# Nanobody mutations at the interface with a cysteine methyltransferase

Target, a cysteine methyltransferase from the FCB group: MNRTHHPSELFEEVLLAIESIPEGCVATYGQIAGIVGTGPRQVAQALRSCPDGRSVPWFRVINSAGKVSEHLSKDRQRELLEQEGIGLENDRVDLEVYGWSEDGE

Starting nanobody, numbered sequentially along the chain: QVQLQESGGGLVQAGGSLRLSCAGSGRLSDYFTVAWFRQAPGKEREFVSSIKIRRDTTVYRDSVKGRFTIARDNAANAVYLQMNSLKPEDTAVYYCAAVVRSSYTLYWGQGTQVTVSS

A model of the two together, with the target as the first chain:
């Protein structure tokens, strides 16, 4: 079944994909978009629209260069990543080390 | 391609219970997350509950907390949704979705009808 056309369905699919990122791993906006079958802009929009009471690991989503988002609280994102043991250098995460994959679990 | 199949839907009176099952062509260890969504006629599909397979971490929509339980059944190689204290507002088609480890892709089941009569 293909039900990715409704905005609320797309929103929930993106959040489910983000929720699926294992602790200690990161995923790019493009990787989340690929899981859902949408674009990276839609992933970013879903994160900005996420209600405060909805607990998803938003901080595990970074851009394809491994850099933390300029759209979200950068210092808070860095703090949460470091709490999970994810190292940053110049606001960059090494995707080969921390990227979401079967080996990273 | 993963194929998900829901079962266990039906007609039940308010206050009753149903158990939905979601089984796939692969093993449970093949998934990151399995979730239940529902869609009533004329409404948008909405999240109900999810489980992270390896950690058994569960999330529930507020309106179903305390009434619904999502859990894995390793022997049946399935995830189920136990629905208790059902209300007419729970009437919907219930869909299973899974995020698959090997493909990094979200797959949907075909849905099962749940009807709660007053």
């Amino acid at each position: 079944m293909n039900r990715t056309h409704h905005p609320s369905e797309l929103f929930e699919e993106v959040l489910l994909a983000i929720e699926s990122i294992p602790e200690g791993c990161v995923a790019t906006y493009g990787q989340i978009a690929g899981i859902v079958g949408t674009g990276p802009r839609q992933v970013a929009q879903a994160l900005r629209s996420c209600p405060d009471g909805r607990s998803v690991p938003w901080f595990r989503v970074i851009n394809s260069a491994g850099k933390v988002s300029e759209h979200l609280s950068k210092d808070r994102q860095r703090e949460l990543l470091e709490q999970e043991g994810i190292g940053l250098e110049n606001d960059r995460v090494d995707l080969e080390v921390y990227g979401w994959s079967e080996d990273g679990e | 391609q993963v194929q998900l199949q829901e079962s266990g839907g039906g007609l039940v009176q308010a206050g009753g219970s149903l158990r939905l099952s979601c089984a796939g062509s692969g093993r449970l260890s093949d998934y990151f997350t399995v979730a239940w969504f529902r869609q009533a006629p004329g409404k948008e599909r909405e999240f109900v509950s999810s489980i992270k397979i390896r950690r058994d971490t569960t999330v529930y929509r507020d309106s179903v907390k305390g009434r619904f339980t999502i859990a894995r059944d390793n022997a049946a190689n399935a995830v189920y949704l136990q629905m208790n204290s059902l209300k007419p507002e729970d009437t919907a088609v219930y869909y299973c979705a899974a995020v698959v480890r090997s493909s990094y892709t979200l797959y949907w089941g075909q849905g099962t009808q749940v009807t709660v009569s007053s």

All structures and binding effects described here were computed, and none were measured.

## CDR1 at the target's L16 and S20

In trial 1, T33W+T105V was predicted to bind far more weakly than its parent, the starting design. Binder T33 had packed against target L16 and hydrogen-bonded to target S20, while binder T105 only grazed target I35. The variant could not be placed reliably. Tryptophan may have been too bulky for the threonine's site, although neither mutation was tested alone.

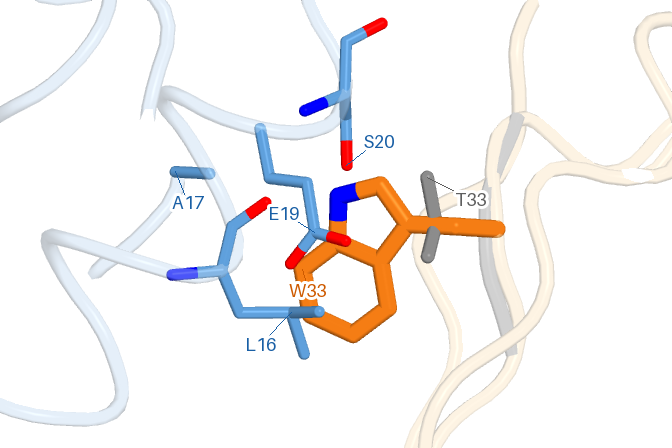
T33W laid onto the parent's pose near target L16, A17, E19 and S20, with the old side chain gray, the new one orange and target residues blue. Dashes in these pictures mark polar contacts in a single prediction; the discussion ignores those that don't recur across predictions.

Trial 2, F32W+T33F, also underperformed heavily in silico. Binder F32 had rested on target W100, but the variant had no dependable pose. A ring again replaced the small, hydrogen-bonding T33, which suggested a shared cause without clearing F32W.

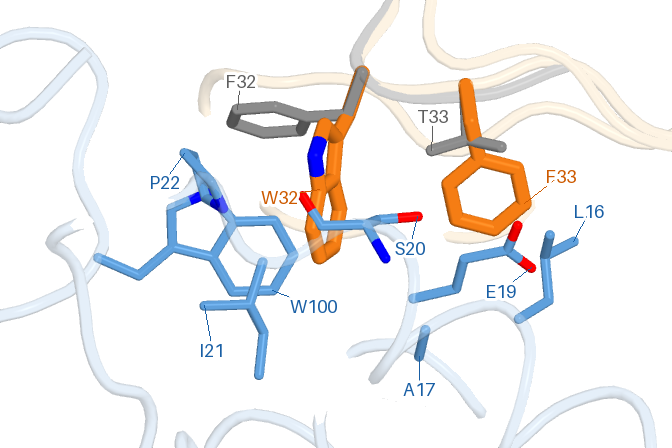
F32W+T33F laid onto the parent's pose near target L16, S20, P22 and W100.

## The loops around the target's E19, I35 and W100

V59Q+Y104L, in trial 3, was predicted to bind more tightly and became the parent. Binder V59 had hardly reached target E19, whereas the longer, polar glutamine hydrogen-bonded to it and to the backbone of target S55. Leucine at 104 kept the tyrosine's packing on target I35 and W100 but gave up its hydrogen bonds to the backbone of target S101 and E102. Bonds from binder E44 to target S8 and from binder K52 to the target E19 backbone also disappeared. The glutamine's new bonds may have outweighed these losses, but the credit could not be divided between the mutations.

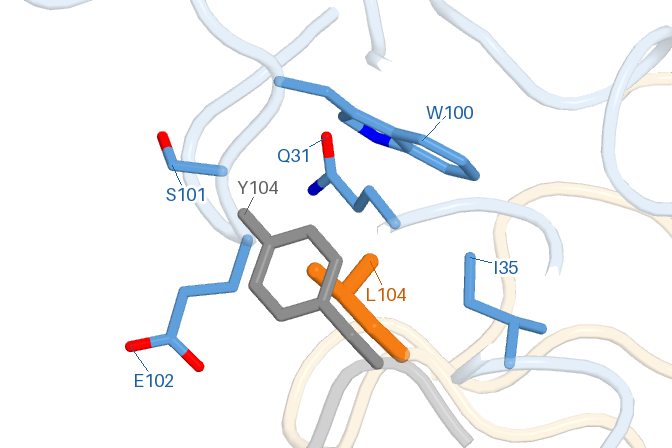
Y104L beside target Q31, I35, W100, S101 and E102.

Trial 4, S103N, left predicted binding about the same and was not kept. The binder's serine had no stable partner, and asparagine only brushed target E102, apparently too little to matter.

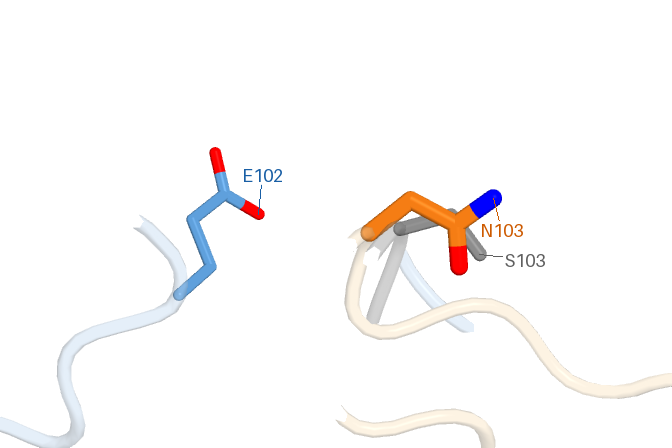
S103N beside target E102.

In trial 5, F32N+L106M underperformed by a wide margin in silico. The parent's F32 lay against target P22, W100, E102 and G104, while the small, polar asparagine merely skimmed target S20 and W100. Methionine retained the leucine's contacts with target E13 and L16 and added A17 and I35, though binder W108 lost its hydrogen bond to target E13. Removing the ring was a plausible cause, but it was not isolated here.

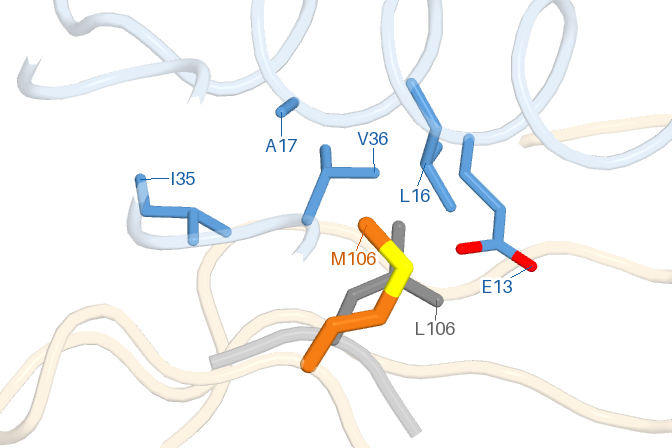
L106M among target E13, L16, A17, I35 and V36.

## CDR2 and CDR3 at the target's acidic residues

The R55F+R101I variant of trial 6 was predicted to bind more weakly. Binder R55 had formed a salt bridge with target E105, and binder R101 a hydrogen bond to the backbone of target G104. Phenylalanine found no steady partner, and isoleucine only grazed target E102. Nonpolar side chains probably suited this acidic tail less well than the arginines did.

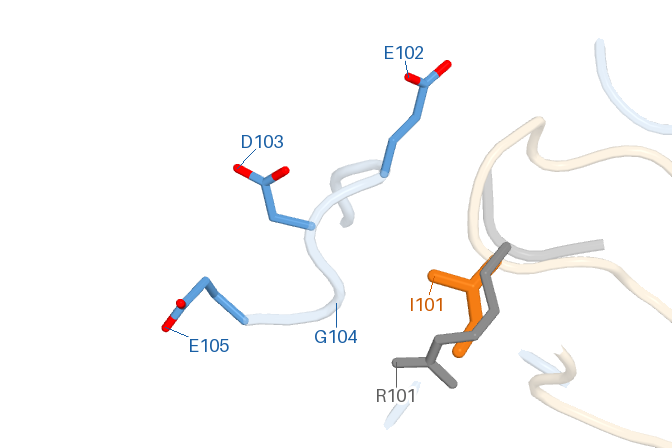
R101I beside target E102, D103, G104 and E105.

Trial 7, S50N+R54N, underperformed in silico. Binder S50 had hydrogen-bonded to target E19, but asparagine made only glancing contact there. At binder position 54, packing on target E105 gave way to a bond to its backbone, and a positive charge was removed. Binder V99 also left target L16. New framework contacts with target S8 and E12 apparently did not compensate.

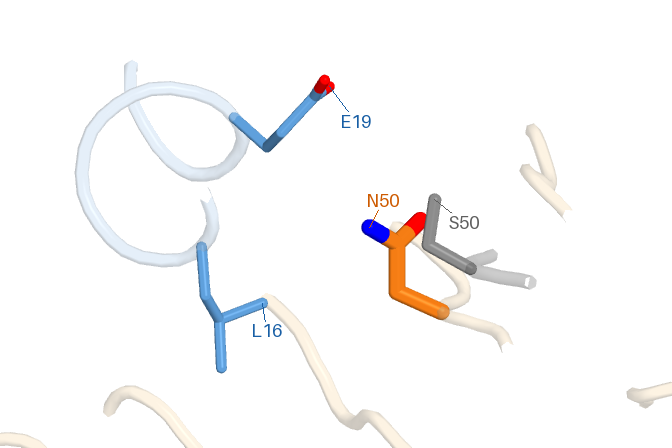
S50N beside target L16 and E19.

With S50F alone, in trial 8, predicted binding was essentially unchanged, and the parent was retained. The ring packed on target L16 and E19, while binder positions 50 and 59 both lost their hydrogen bonds to target E19 and binder K52 regained one to its backbone. Added packing seemed to offset the polar losses, so the serine's bond was replaceable.

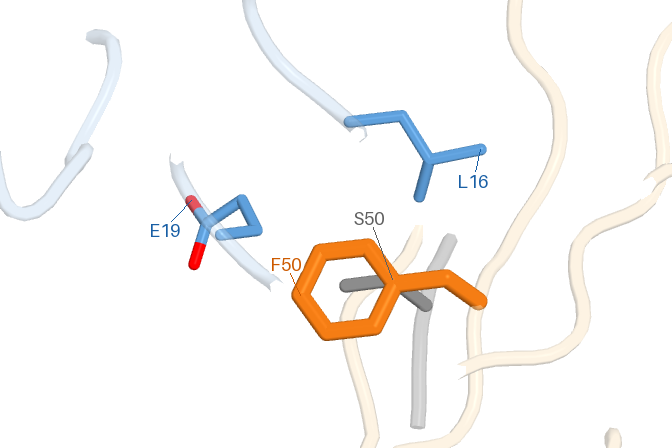
S50F beside target L16 and E19.

## The target's nonpolar surface from L16 to W100

In trial 9, R54N+L104D was predicted to bind much more weakly. Binder position 54 lost contact with target E105. Aspartate at 104 only skirted target G34 and I35, where leucine had packed on I35 and W100. A short, charged side chain probably fitted this nonpolar patch poorly, though R54N may have contributed.

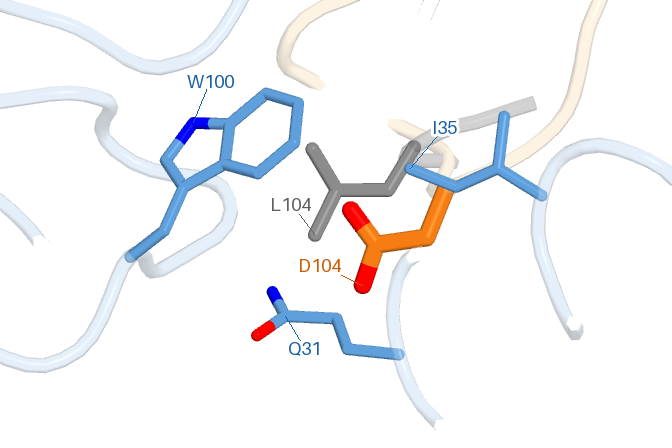
L104D near target Q31, I35 and W100.

A35T+L104Q, in trial 10, underperformed severely in silico. Binder A35 had sat against target L16, and the variant yielded no trustworthy pose. Crowding by the branched threonine and the loss of leucine's nonpolar packing were both possible explanations.

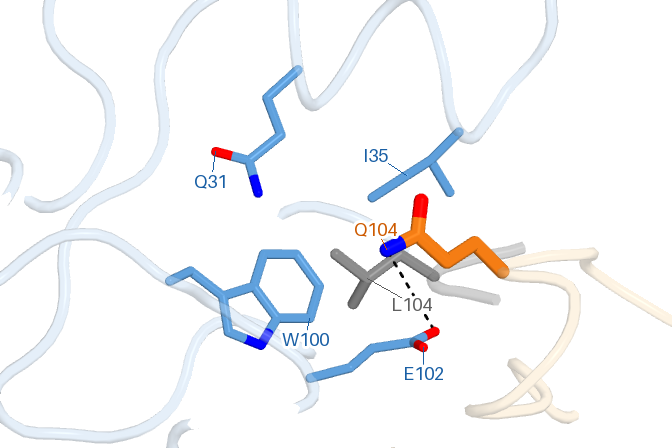
L104Q near target Q31, I35, W100 and E102.

Trial 11 combined F32K+Q59N, and the result was predicted to bind far more weakly. Its placement on the target was uncertain, so new contacts could not be read. Lysine removed the ring that lay on target P22 and W100, and asparagine may have been too short to keep glutamine's bonds to target E19 and S55.

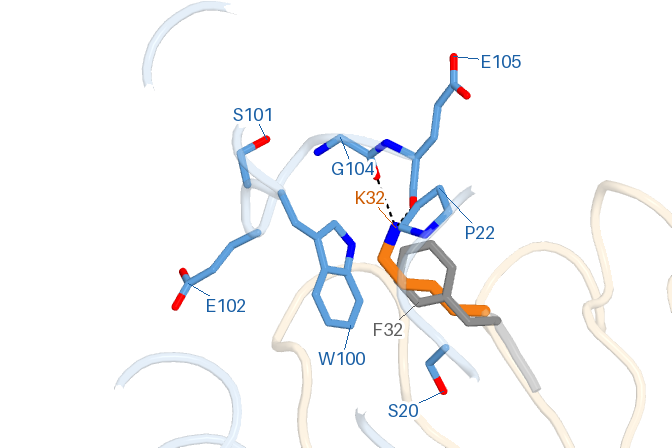
F32K near target S20, P22, W100 and E102.

In trial 12, T33F+L106I greatly underperformed the parent in silico. No reliable pose showed what became of the contacts of binder T33 with target L16 and S20, or of binder L106 with target E13 and L16. Every variant with a ring at 33 had now behaved this way, casting more suspicion on T33F than on the conservative L106I.

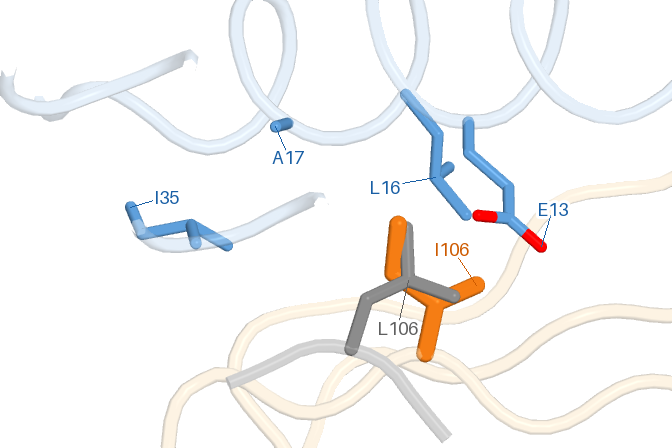
L106I near target E13, L16, A17 and I35.

F32Y, in trial 13, performed on a par with the parent in silico and was not adopted. Tyrosine preserved the packing on target P22 and W100, and traded that on target E102 and G104 for hydrogen bonds to target W100 and the S101 backbone. The ring seemed to be what counted, with the hydroxyl offering no net gain.

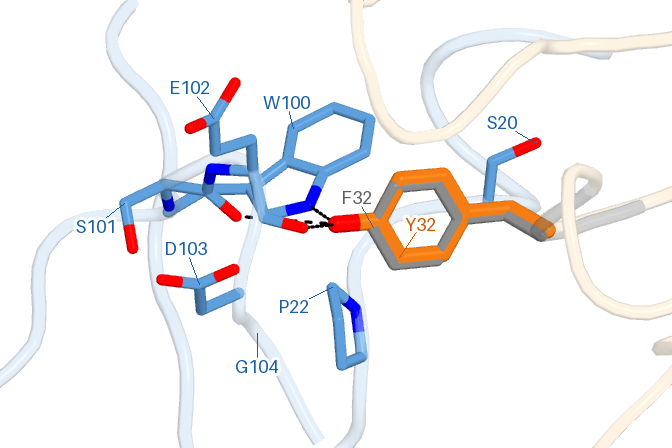
F32Y near target P22, W100, S101, E102 and G104.

## CDR1 and CDR3 along the target's C-terminal tail

Trial 14, S102E, was predicted to bind more tightly and was carried forward. Like the serine before it, the binder's glutamate made only marginal contact with target E102, but the backbone of neighboring binder S103 gained a hydrogen bond to that residue. An effect on loop shape was possible. The direct contacts did not explain why an acid helped beside an acidic tail.

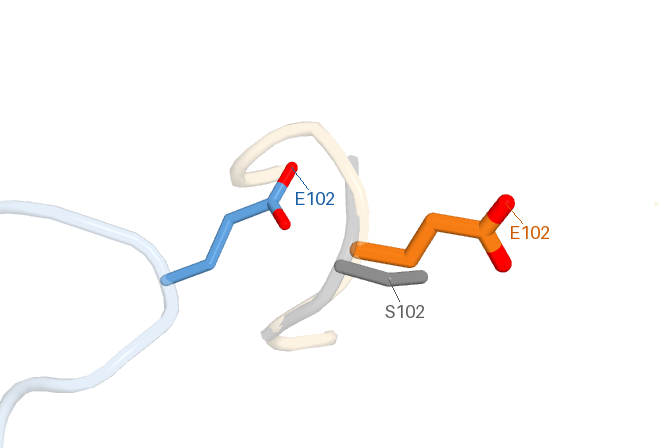
The binder's S102E beside target E102.

In trial 15, F32E+S103K underperformed the new parent in silico. Glutamate packed on target S20 in place of the ring's broad contact around target P22 and W100. With lysine at 103, the backbone bond to target E102 was lost, and no salt bridge replaced it. Binder V99 also left target W100, and binder R101 lost its bond to target G104, suggesting a looser hold on the tail.

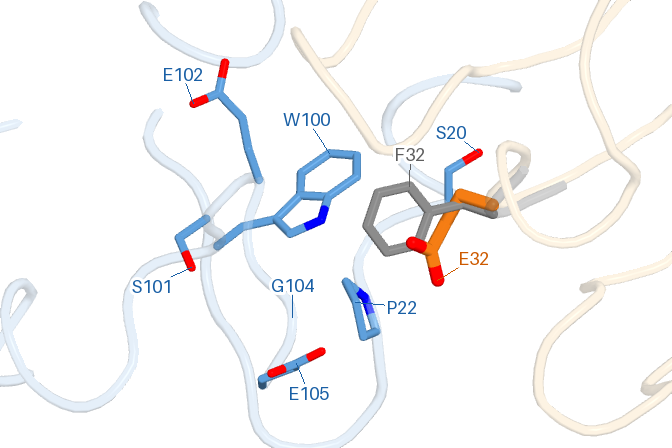
F32E near target S20, P22, W100, E102 and G104.

F32L alone, in trial 16, was predicted to bind far more weakly. Leucine packed on target S20 and W100 but missed P22, E102 and G104. Binder V99, R101 and S103 lost their respective contacts with target W100, G104 and E102. This single mutation indicated that nonpolar character was insufficient, and that the flat ring probably supported neighboring CDR3 contacts.

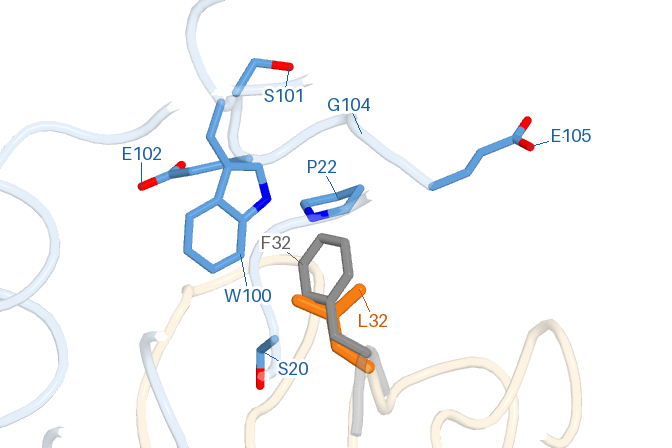
F32L near target S20, P22, W100, E102 and G104.

In trial 17, S103N+L106I outperformed the parent in silico and replaced it. Binder N103 kept the backbone hydrogen bond to target E102. Isoleucine at 106 stayed on target E13 but exchanged target L16 for I35, and binder A35 also lost contact with target L16. The branched side chain may have fitted better against I35. S103N had been neutral in trial 4, but that was before S102E, so the gain could not be assigned to L106I alone.

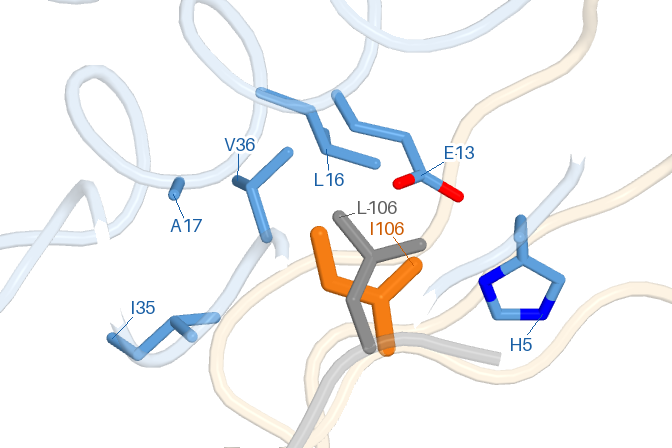
L106I among target E13, L16, A17, I35 and V36.

R101F+E102D, in trial 18, was predicted to bind much more weakly. Binder R101 had hydrogen-bonded to the backbone of target E102 and G104, whereas phenylalanine only packed on G104. The binder's D102 remained as peripheral as the glutamate had been. Binder N103 lost its bond to target E102, and binder V99 left target W100. Loss of the arginine was a likely cause, in keeping with trial 6, though it was never replaced alone.

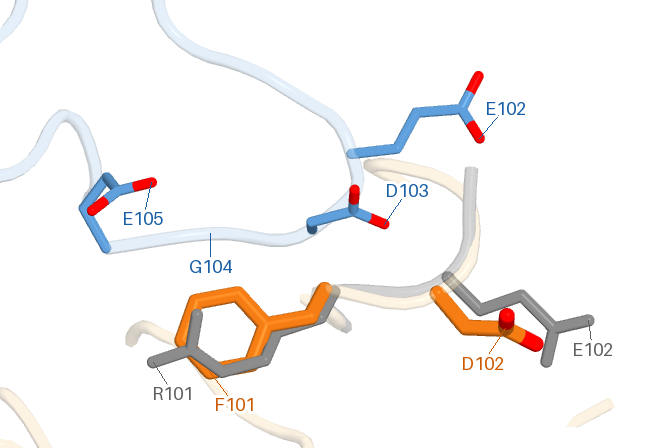
The binder's R101F+E102D beside target E102, D103, G104 and E105.

## The complete interface

The best design came from trial 17 and carried V59Q+S102E+S103N+Y104L+L106I. It was predicted to bind far more tightly than the starting nanobody, with a confidently modelled interface.

Final sequence: QVQLQESGGGLVQAGGSLRLSCAGSGRLSDYFTVAWFRQAPGKEREFVSSIKIRRDTTQYRDSVKGRFTIARDNAANAVYLQMNSLKPEDTAVYYCAAVVRENLTIYWGQGTQVTVSS

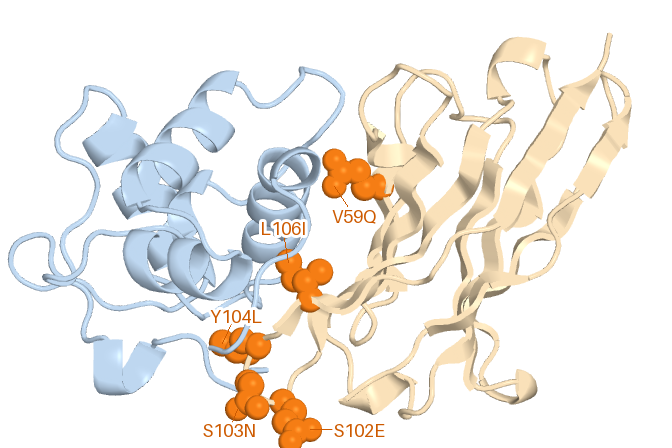
The final complex, with the target pale blue, the binder pale orange and side chains that differ from the start shown as orange spheres.

## What the target wants from a binder

Around target P22, W100 and I35, the predictions favored phenylalanine or tyrosine at binder position 32, with leucine at 104 and isoleucine at 106. Along the target helix, the favored design kept small T33 against target L16 and S20, and V99 against the same pair and W100. Its framework residues F37, R45 and W108, which were never varied, met target E12, E9 and E13, respectively.

At the polar edges, the predictions favored a long hydrogen-bonding side chain, glutamine, at binder position 59 for target E19 and S55, while position 50 accepted serine or phenylalanine. They also favored retaining binder R54, R55 and R101 near the acidic tail, although that evidence came from paired mutations. Glutamate was preferred to serine at binder position 102 for unclear reasons, and asparagine suited 103.

The clearest change to avoid was removing the ring at binder position 32. Variants with a ring at 33, aspartate or glutamine at 104, or a nonpolar residue at 101 also underperformed in silico, always alongside another mutation.